User: How does this starting nanobody sit on its target, the signal recognition particle 9 kDa protein from Aphidinae?

Starting design: QVQLQESGGGLVQAGGSLRLSCVASGRISSDYAAVWFRQAPGKERKFVAAIRRSRTLYAESVKGRFTISRDNAKNTVHLQMNSLKPEDTAVYYCHSYDFDPSSDYWGKGTQVTVSS

Target: MYLKTWKEFETASYNLLLKDPTRVRCTMKYCHSESTVQLKVTDDISCLQFKTSDIQNVKKIEVFYATIMKQITSNEL

Backbone model:
Amino acid sequence: MYLKTWKEFETASYNLLLKDPTRVRCTMKYCHSESTVQLKVTDDISCLQFKTSDIQNVKKIEVFYATIMKQITSNEL
Amino acid sequence: QVQLQESGGGLVQAGGSLRLSCVASGRISSDYAAVWFRQAPGKERKFVAAIRRSRTLYAESVKGRFTISRDNAKNTVHLQMNSLKPEDTAVYYCHSYDFDPSSDYWGKGTQVTVSS
Repeated sequence: MYLKTWKEFETASYNLLLKDPTRVRCTMKYCHSESTVQLKVTDDISCLQFKTSDIQNVKKIEVFYATIMKQITSNEL
Repeated sequence: QVQLQESGGGLVQAGGSLRLSCVASGRISSDYAAVWFRQAPGKERKFVAAIRRSRTLYAESVKGRFTISRDNAKNTVHLQMNSLKPEDTAVYYCHSYDFDPSSDYWGKGTQVTVSS
């Protein structure tokens, strides 16, 4: 499911992560030919996606990705 | 339609503390995350902290200094801010994620100013 705004995607992703951080995966994909970034956050039940070509969103995406991955990878199980 | 009101901001010296509150006019489920954001002058709105039930998430810049909490009896979310720095100066906004699209609302925020 593609979310239309960064706010919607970011907030929904935090909700999913805090529901069960051990089930969450996050991926980031570049499409070189379109110069677009696609983010996906999923727990294998819900799938949240955001796609953008706006370079101003790239820094937000990097900070978000680092925050999410720190939480996911700090799981001791 | 849920309305959110932020309060507790003010002027404080560096190293000081403030406690922000976010009160909802309608039903907020603890099964959905509540989130604090902040926006400094001329900057984009940035994530600060989130809470869902007993789990919390913090931006790295505030970890160890800020604590998010929820009082379900009062339908209120709090942000305890300690060891404040001038870089924490911003308007602070709360948002409660809810499956109901009509609850996707920003308040006026509350101003926090930290003097050096």

Expert: It lies against a mostly helical surface. In CDR3, His95 touches target Lys7 and Thr11, while Tyr97 rests on target Thr11, Ala12 and Asn15. Ala33 of CDR1 also meets Asn15. In CDR2, Arg52 and Arg55 gather around target Leu18 and Lys19, and Leu57 contacts target Tyr14, Leu17, Thr67 and Gln71. From the framework, Phe47 and Trp106 lean on target Tyr14 and Lys7, while Glu44 and Glu60 form salt bridges with target Lys60 and Lys70, respectively.

Numbering runs sequentially along each chain, without an antibody scheme. All structures and outcomes here are computed predictions, untested by experiment.

User: The first variant has asparagine in place of Arg52, which touches target Leu18 and Lys19, and aspartate in place of His95, which touches target Lys7 and Thr11. Does it bind more or less avidly?

Expert: More avidly, the prediction suggests, so it becomes the parent sequence. Asp95 keeps both contacts and adds a salt bridge to Lys7 and a hydrogen bond to Thr11, while Asn52 touches only Leu18. Elsewhere, binder Glu44 trades its salt bridge for contact with target Lys59 and Val63. The new charge pair plausibly helps, but this variant cannot separate the two edits.

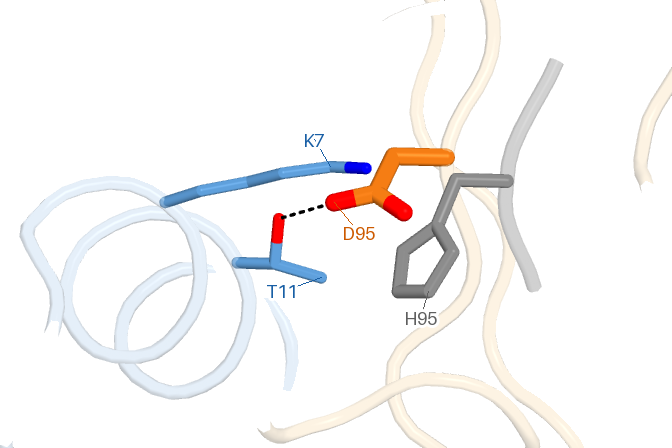
Aspartate in place of His95 beside target Lys7 and Thr11, with the old side chain gray, the new one orange and target residues blue. Here and below, any dashes link polar atoms that lie close in one sampled model; a bond that most other predictions lack is treated as absent in the text.

User: Next is glutamate in place of Asp100, a CDR3 residue with no lasting target contact. Which word fits its binding, stronger or weaker?

Expert: Stronger, as modelled, and the edit joins the parent sequence. Glu100 makes no lasting contact either, and binder Phe47 loses one with target Gln71. The contacts do not explain the gain.

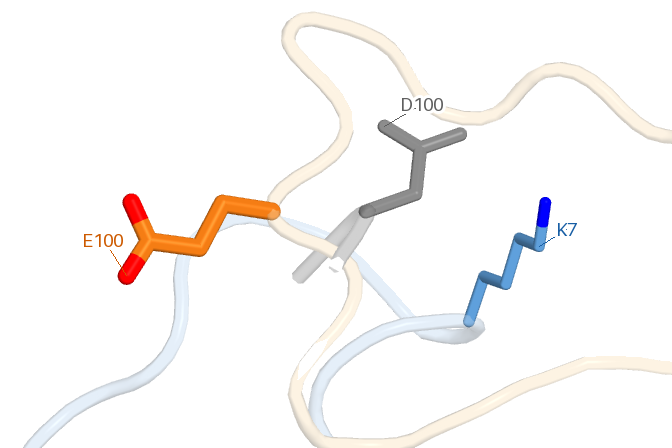
Glutamate in place of Asp100, with target Lys7.

User: What happens to binding with glutamine in place of Val35, which grazes target Thr11 and Tyr14, and leucine in place of Asn52, which rests on target Leu18?

Expert: It is predicted to drop sharply, so the parent sequence stands. Gln35 presses on both neighbors and hydrogen-bonds to the Thr11 backbone, and Leu52 extends to target Lys19. The binder shifts, losing contacts made by its Glu44, Lys46 and Ala50. The new contacts may come at the expense of the overall fit, though either edit could be responsible.

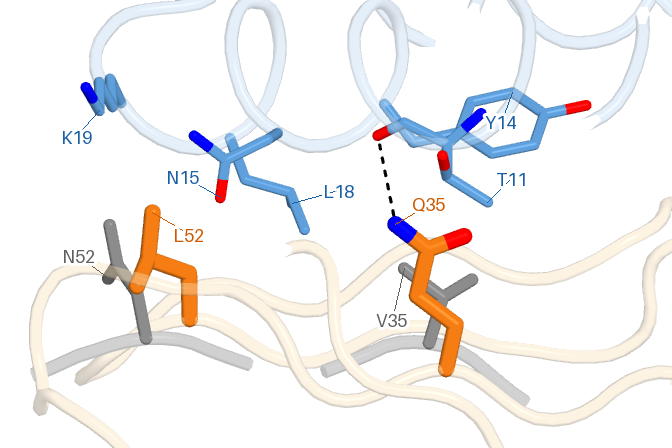
Glutamine in place of Val35 and leucine in place of Asn52, with target Thr11, Tyr14, Asn15, Leu18 and Lys19.

User: Ile51 in CDR2 only brushes target Leu18. Does valine in place of Ile51 disrupt the association?

Expert: No, predicted association is unaffected, and the edit is not kept. Valine brushes Leu18 just as lightly, so the missing carbon probably contributes little.

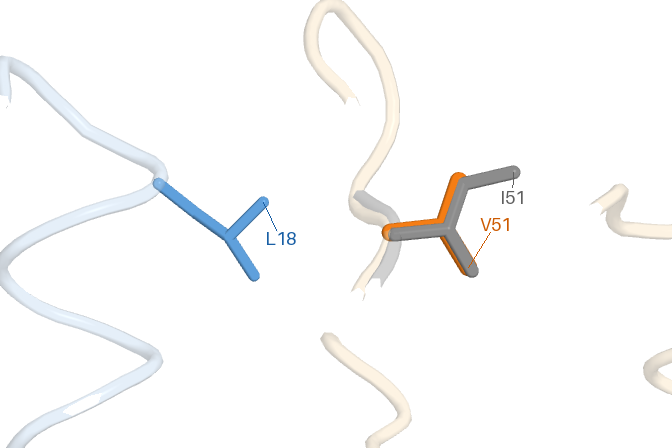
Valine in place of Ile51, with target Leu18.

User: Binder Asp95 forms a salt bridge with target Lys7 and a hydrogen bond with Thr11. Is the variant with histidine in place of Asp95 predicted to be the better binder?

Expert: No, it is predicted to be far worse, and aspartate stays. Histidine still touches Lys7 but makes neither bond, and binder Arg45 now sits close to that lysine, positive against positive. This lone reversal isolates position 95 and suggests that a negative charge facing Lys7 matters greatly.

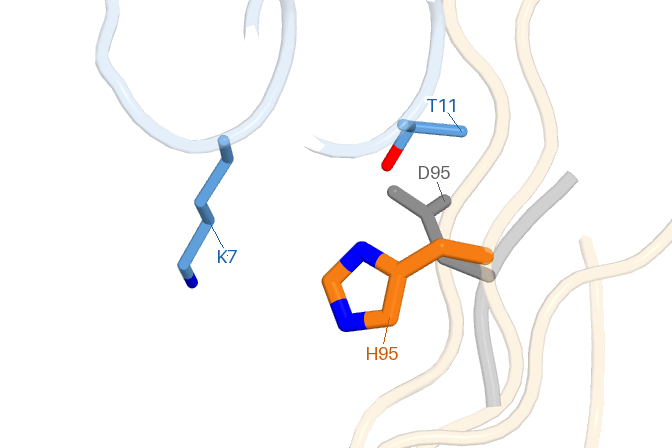
Histidine in place of Asp95, with target Lys7 and Thr11.

User: Take leucine in place of Asn52, at target Leu18, with glutamine in place of Asp95, at target Lys7 and Thr11. This would impair recognition of the target. True?

Expert: True, modelled recognition is badly impaired, and neither edit is kept. Leu52 adds contact with target Lys19, but Gln95 hardly reaches Lys7. A neutral amide cannot form the salt bridge, which is a likely cause, although leucine may share the blame.

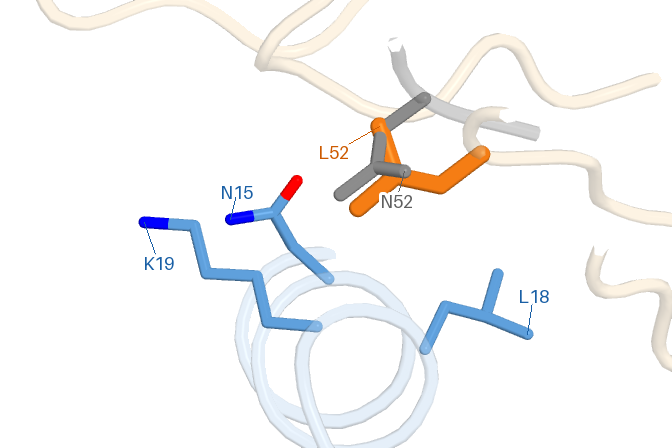
Leucine in place of Asn52, with target Asn15, Leu18 and Lys19.

User: Tyr58 in CDR2 hydrogen-bonds through its backbone to target Gln71. With tryptophan in place of Tyr58, does the nanobody bind more or less avidly?

Expert: Apparently neither; computed binding looks unchanged, and tyrosine stays. The hydrogen bond survives, presumably because it does not rely on the side chain.

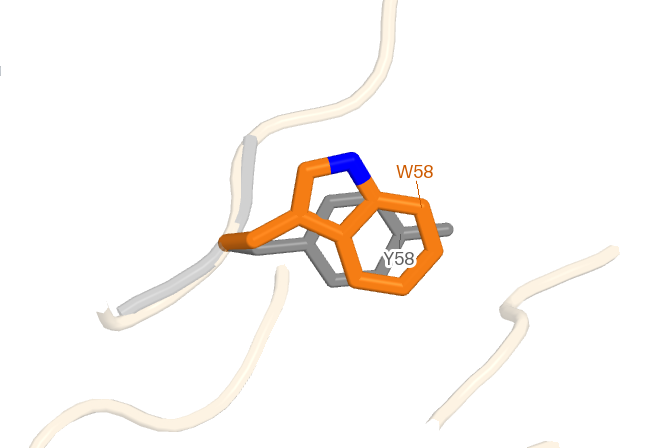
Tryptophan in place of Tyr58, with no target residue near enough to draw.

User: Now combine isoleucine in place of Val35, lightly touching target Thr11 and Tyr14, with aspartate in place of Tyr58, backbone-bonded to target Gln71. Stronger or weaker?

Expert: Neither; the prediction is about equal, and the parent sequence is unchanged. Ile35 remains at the fringe and Asp58 keeps the bond. Binder Ala33 and Asp95 lose some packing against target Asn15 and Thr11, apparently at little net cost.

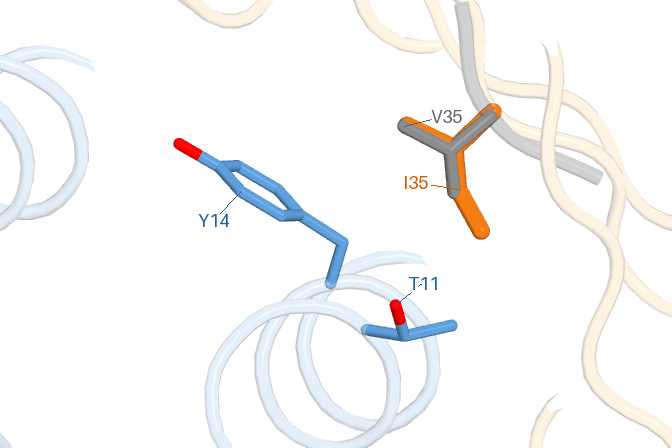
Isoleucine in place of Val35, with target Thr11 and Tyr14.

User: In the parent sequence, Leu57 nestles against target Leu17 and Leu18. What happens to binding with tyrosine in place of Leu57?

Expert: It is expected to fall steeply, so leucine stays. No reliable placement of the binder emerges, leaving no new contacts to read. Perhaps this hydrophobic patch cannot accommodate a larger ring with a polar tip.

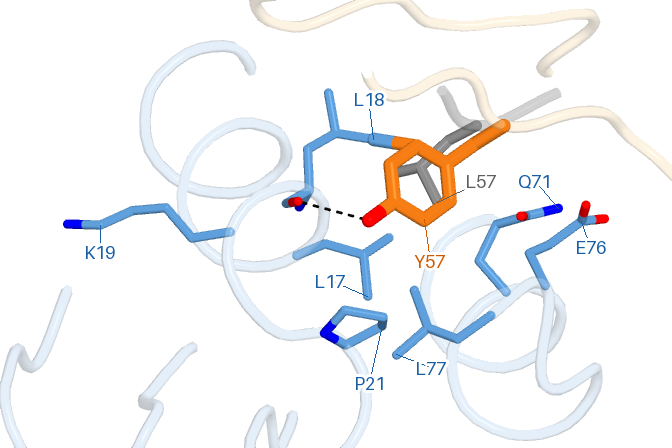
Tyrosine in place of Leu57, with target residues including Leu17, Leu18, Pro21 and Gln71.

User: Does arginine in place of Asn52, which contacts only target Leu18, disrupt the association?

Expert: Yes, predicted association is disrupted, and asparagine stays. Arg52 reaches target Lys19 again, while binder Ala50 leaves Leu18 and binder Lys46 leaves target Val63. A long, positive side chain may sit poorly beside a lysine. This reversal indicates that Asn52 brings a benefit of its own.

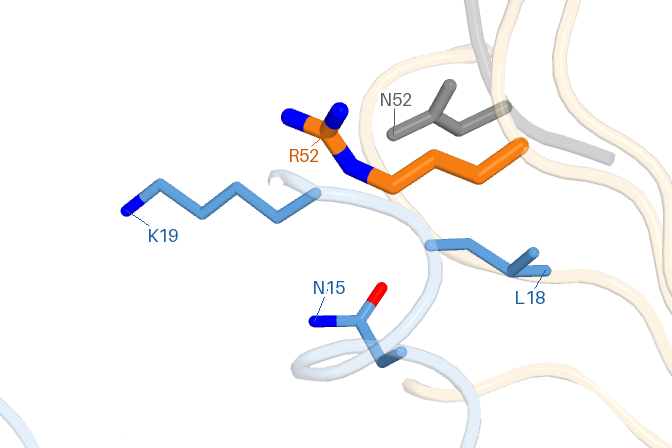
Arginine in place of Asn52, with target Asn15, Leu18 and Lys19.

User: Tyr32 in CDR1 just skims target Asn15. Is the variant with phenylalanine in place of Tyr32 predicted to be the better binder?

Expert: No, it is predicted to be comparable and is not carried forward. Phe32 has no persistent target contact, which suggests the tyrosine hydroxyl adds little.

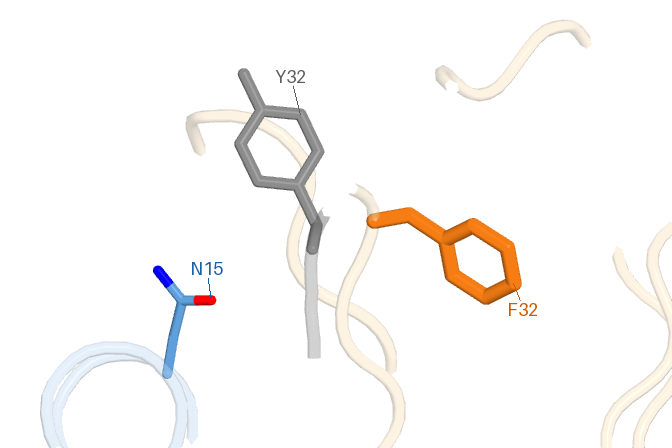
Phenylalanine in place of Tyr32, with target Asn15.

User: Binder Ala33 touches target Asn15 and bonds to it through the backbone, and binder Tyr58 has its backbone bond to target Gln71. Threonine in place of Ala33 plus isoleucine in place of Tyr58 would impair recognition. True?

Expert: Not true; modelled recognition stays steady, and the parent sequence stands. Thr33 touches and hydrogen-bonds to Asn15 and also reaches target Leu18, while Ile58 keeps the backbone bond. Both positions still hold their partners, which may explain the tolerance.

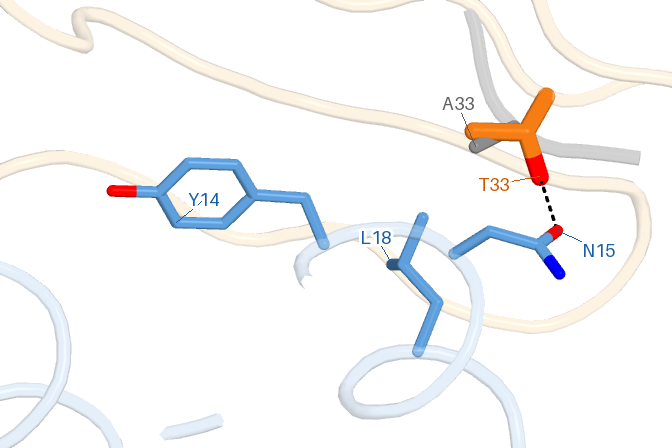
Threonine in place of Ala33, with target Tyr14, Asn15 and Leu18.

User: Binder Arg55 hydrogen-bonds to the backbone of target Leu18 and Lys19 and lies against Leu18 and Pro21. With glutamine in place of Arg55, is binding more or less avid?

Expert: Less avid, going by the prediction, so arginine stays. Gln55 retains only the packing against Leu18. Arginine can offer several hydrogen bonds to carbonyls exposed at the end of a helix, and glutamine is probably too short to do that here.

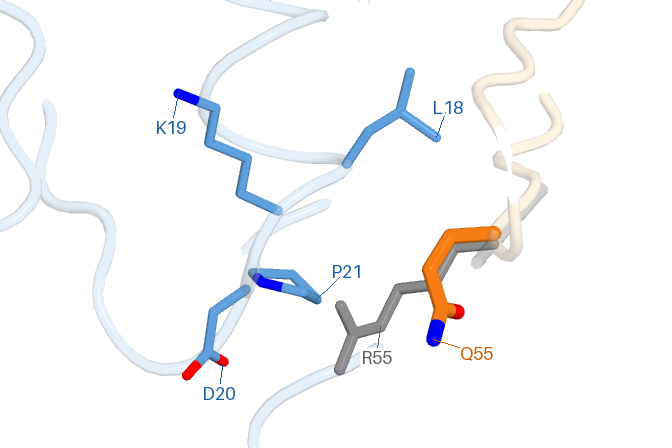
Glutamine in place of Arg55, with target Leu18, Lys19, Asp20 and Pro21.

User: Consider histidine in place of Asp95, the partner of target Lys7 and Thr11, with methionine in place of Tyr97, which covers target Ala12 and Asn15. Stronger or weaker?

Expert: Much weaker, as computed, and neither edit is kept. Met97 contacts Thr11, Ala12 and Asn15, and His95 touches Lys7 and Thr11 without the salt bridge or hydrogen bond. Histidine alone already causes a large predicted loss, so methionine's effect is unclear.

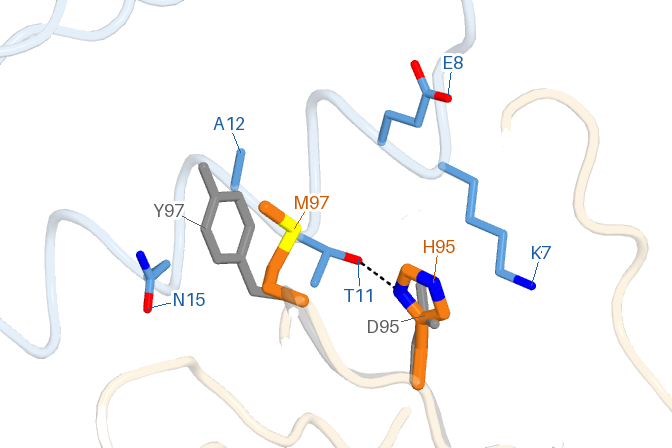
Methionine in place of Tyr97 and histidine in place of Asp95, with target Lys7, Glu8, Thr11, Ala12 and Asn15.

User: What happens to binding with arginine in place of Asn52, next to target Leu18, and asparagine in place of Leu57, against target Leu17 and Leu18?

Expert: It is predicted to go down a long way, so the parent sequence stands. Arg52 again reaches target Lys19, and Asn57 leaves both leucines to hydrogen-bond with target Gln71. The loss exceeds that from arginine alone, suggesting that a polar bond is a poor substitute for leucine's hydrophobic fit.

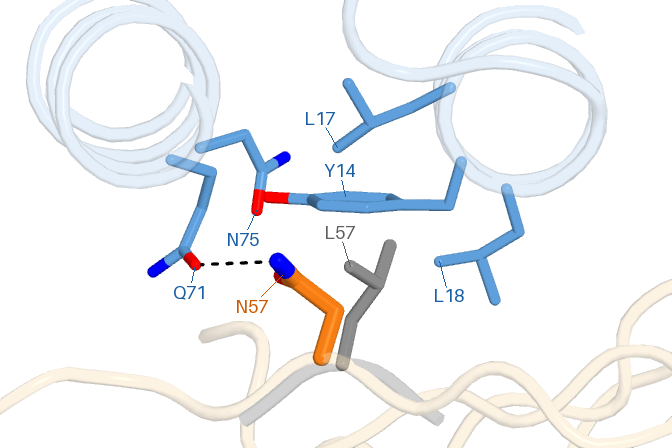
Asparagine in place of Leu57, with target Tyr14, Leu17, Leu18, Gln71 and Asn75.

User: Another variant has serine in place of Ala33, at target Asn15, and isoleucine in place of Arg55, at target Leu18, Lys19 and Pro21. Does it disrupt the association?

Expert: Yes, severely in the prediction, and both edits are dropped. Ser33 hydrogen-bonds to Asn15 but loses the packing. Ile55 touches only Leu18, and its side chain cannot donate hydrogen bonds. Binder Asn52 gains a bond to the Leu18 backbone, evidently too little to compensate. Losing arginine is a plausible cause, but serine's share is unknown.

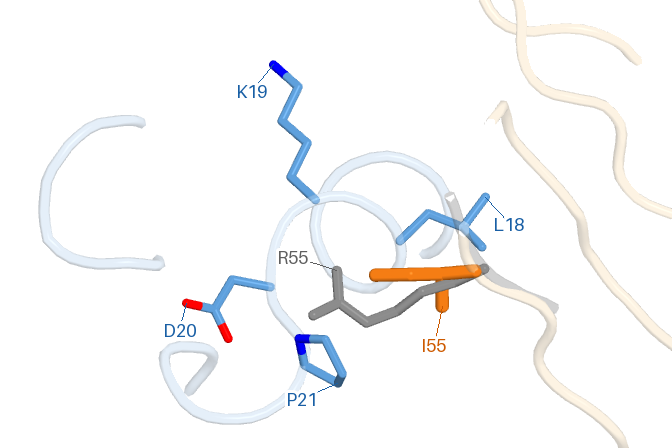
Isoleucine in place of Arg55, with target Leu18, Lys19, Asp20 and Pro21.

User: Take glycine in place of Tyr58, backbone-bonded to target Gln71, and asparagine in place of Ser96, which scarcely meets target Thr11. Is this variant predicted to be the better binder?

Expert: No, it is predicted to be comparable and is not adopted. Asn96 stays marginal, and Gly58 holds the bond with no side chain at all, supporting a backbone role for that position.

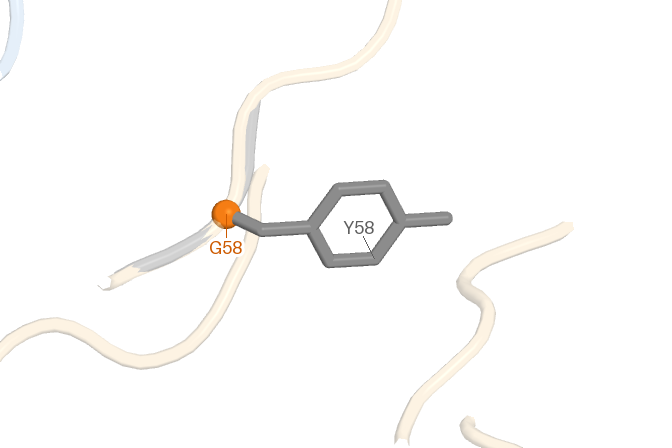
Glycine in place of Tyr58, with no target residue close enough to show.

User: Phenylalanine in place of Arg55, which engages target Leu18, Lys19 and Pro21, would impair recognition. True?

Expert: True, predicted recognition is greatly impaired, and arginine stays. The ring rests on Leu18 but loses Pro21 and the bonds to the target backbone, and binder Asp95 loses its packing against target Thr11. As with glutamine and isoleucine, touching Leu18 alone seems insufficient.

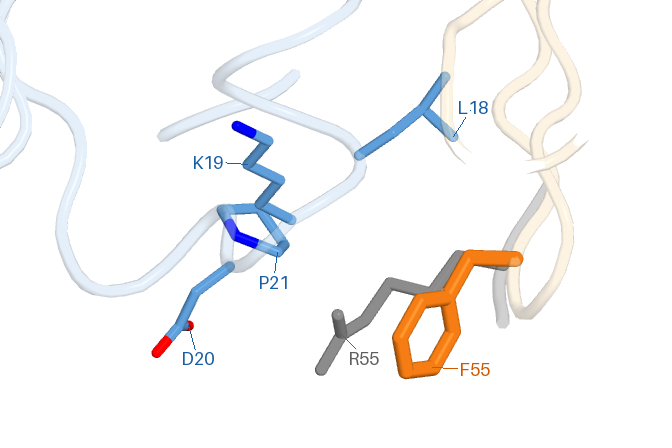
Phenylalanine in place of Arg55, with target Leu18, Lys19, Asp20 and Pro21.

User: Which design comes out best overall?

Expert: The one with asparagine in place of Arg52, aspartate in place of His95 and glutamate in place of Asp100. It is predicted to bind far better than the starting design, with moderate confidence in the modelled interface.

Its sequence: QVQLQESGGGLVQAGGSLRLSCVASGRISSDYAAVWFRQAPGKERKFVAAINRSRTLYAESVKGRFTISRDNAKNTVHLQMNSLKPEDTAVYYCDSYDFEPSSDYWGKGTQVTVSS

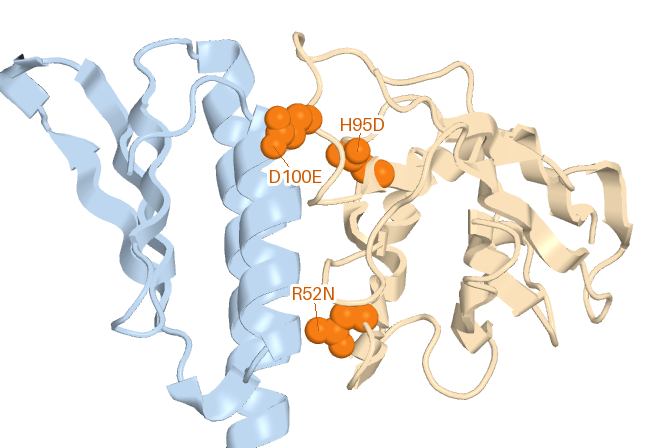
The whole final complex, with the target pale blue, the binder pale orange and side chains that differ from the start as orange spheres.

User: What does this target want from a binder?

Expert: The predictions favor three anchors on the binder: aspartate at 95 to pair with target Lys7 and Thr11, arginine at 55 to bond to the backbone of target Leu18 and Lys19, and leucine at 57 to fit against target Leu17 and Leu18. They also prefer a compact asparagine to arginine at 52 and, for no evident reason, glutamate to aspartate at 100. Around these, binder Ala33 and Tyr97 meet target Asn15, and framework Phe47 and Trp106 cover target Tyr14 and Lys7.

Binder position 58 accepts very different side chains, and modest edits at 32, 33, 51 and 96, or isoleucine at 35, can be tolerated without gain. The predictions argue against removing the negative charge at 95, replacing the arginine at 55, or putting a bulky aromatic or small polar residue at 57. Glutamine at 35 and leucine at 52 also warrant caution, though they appear only in combined edits.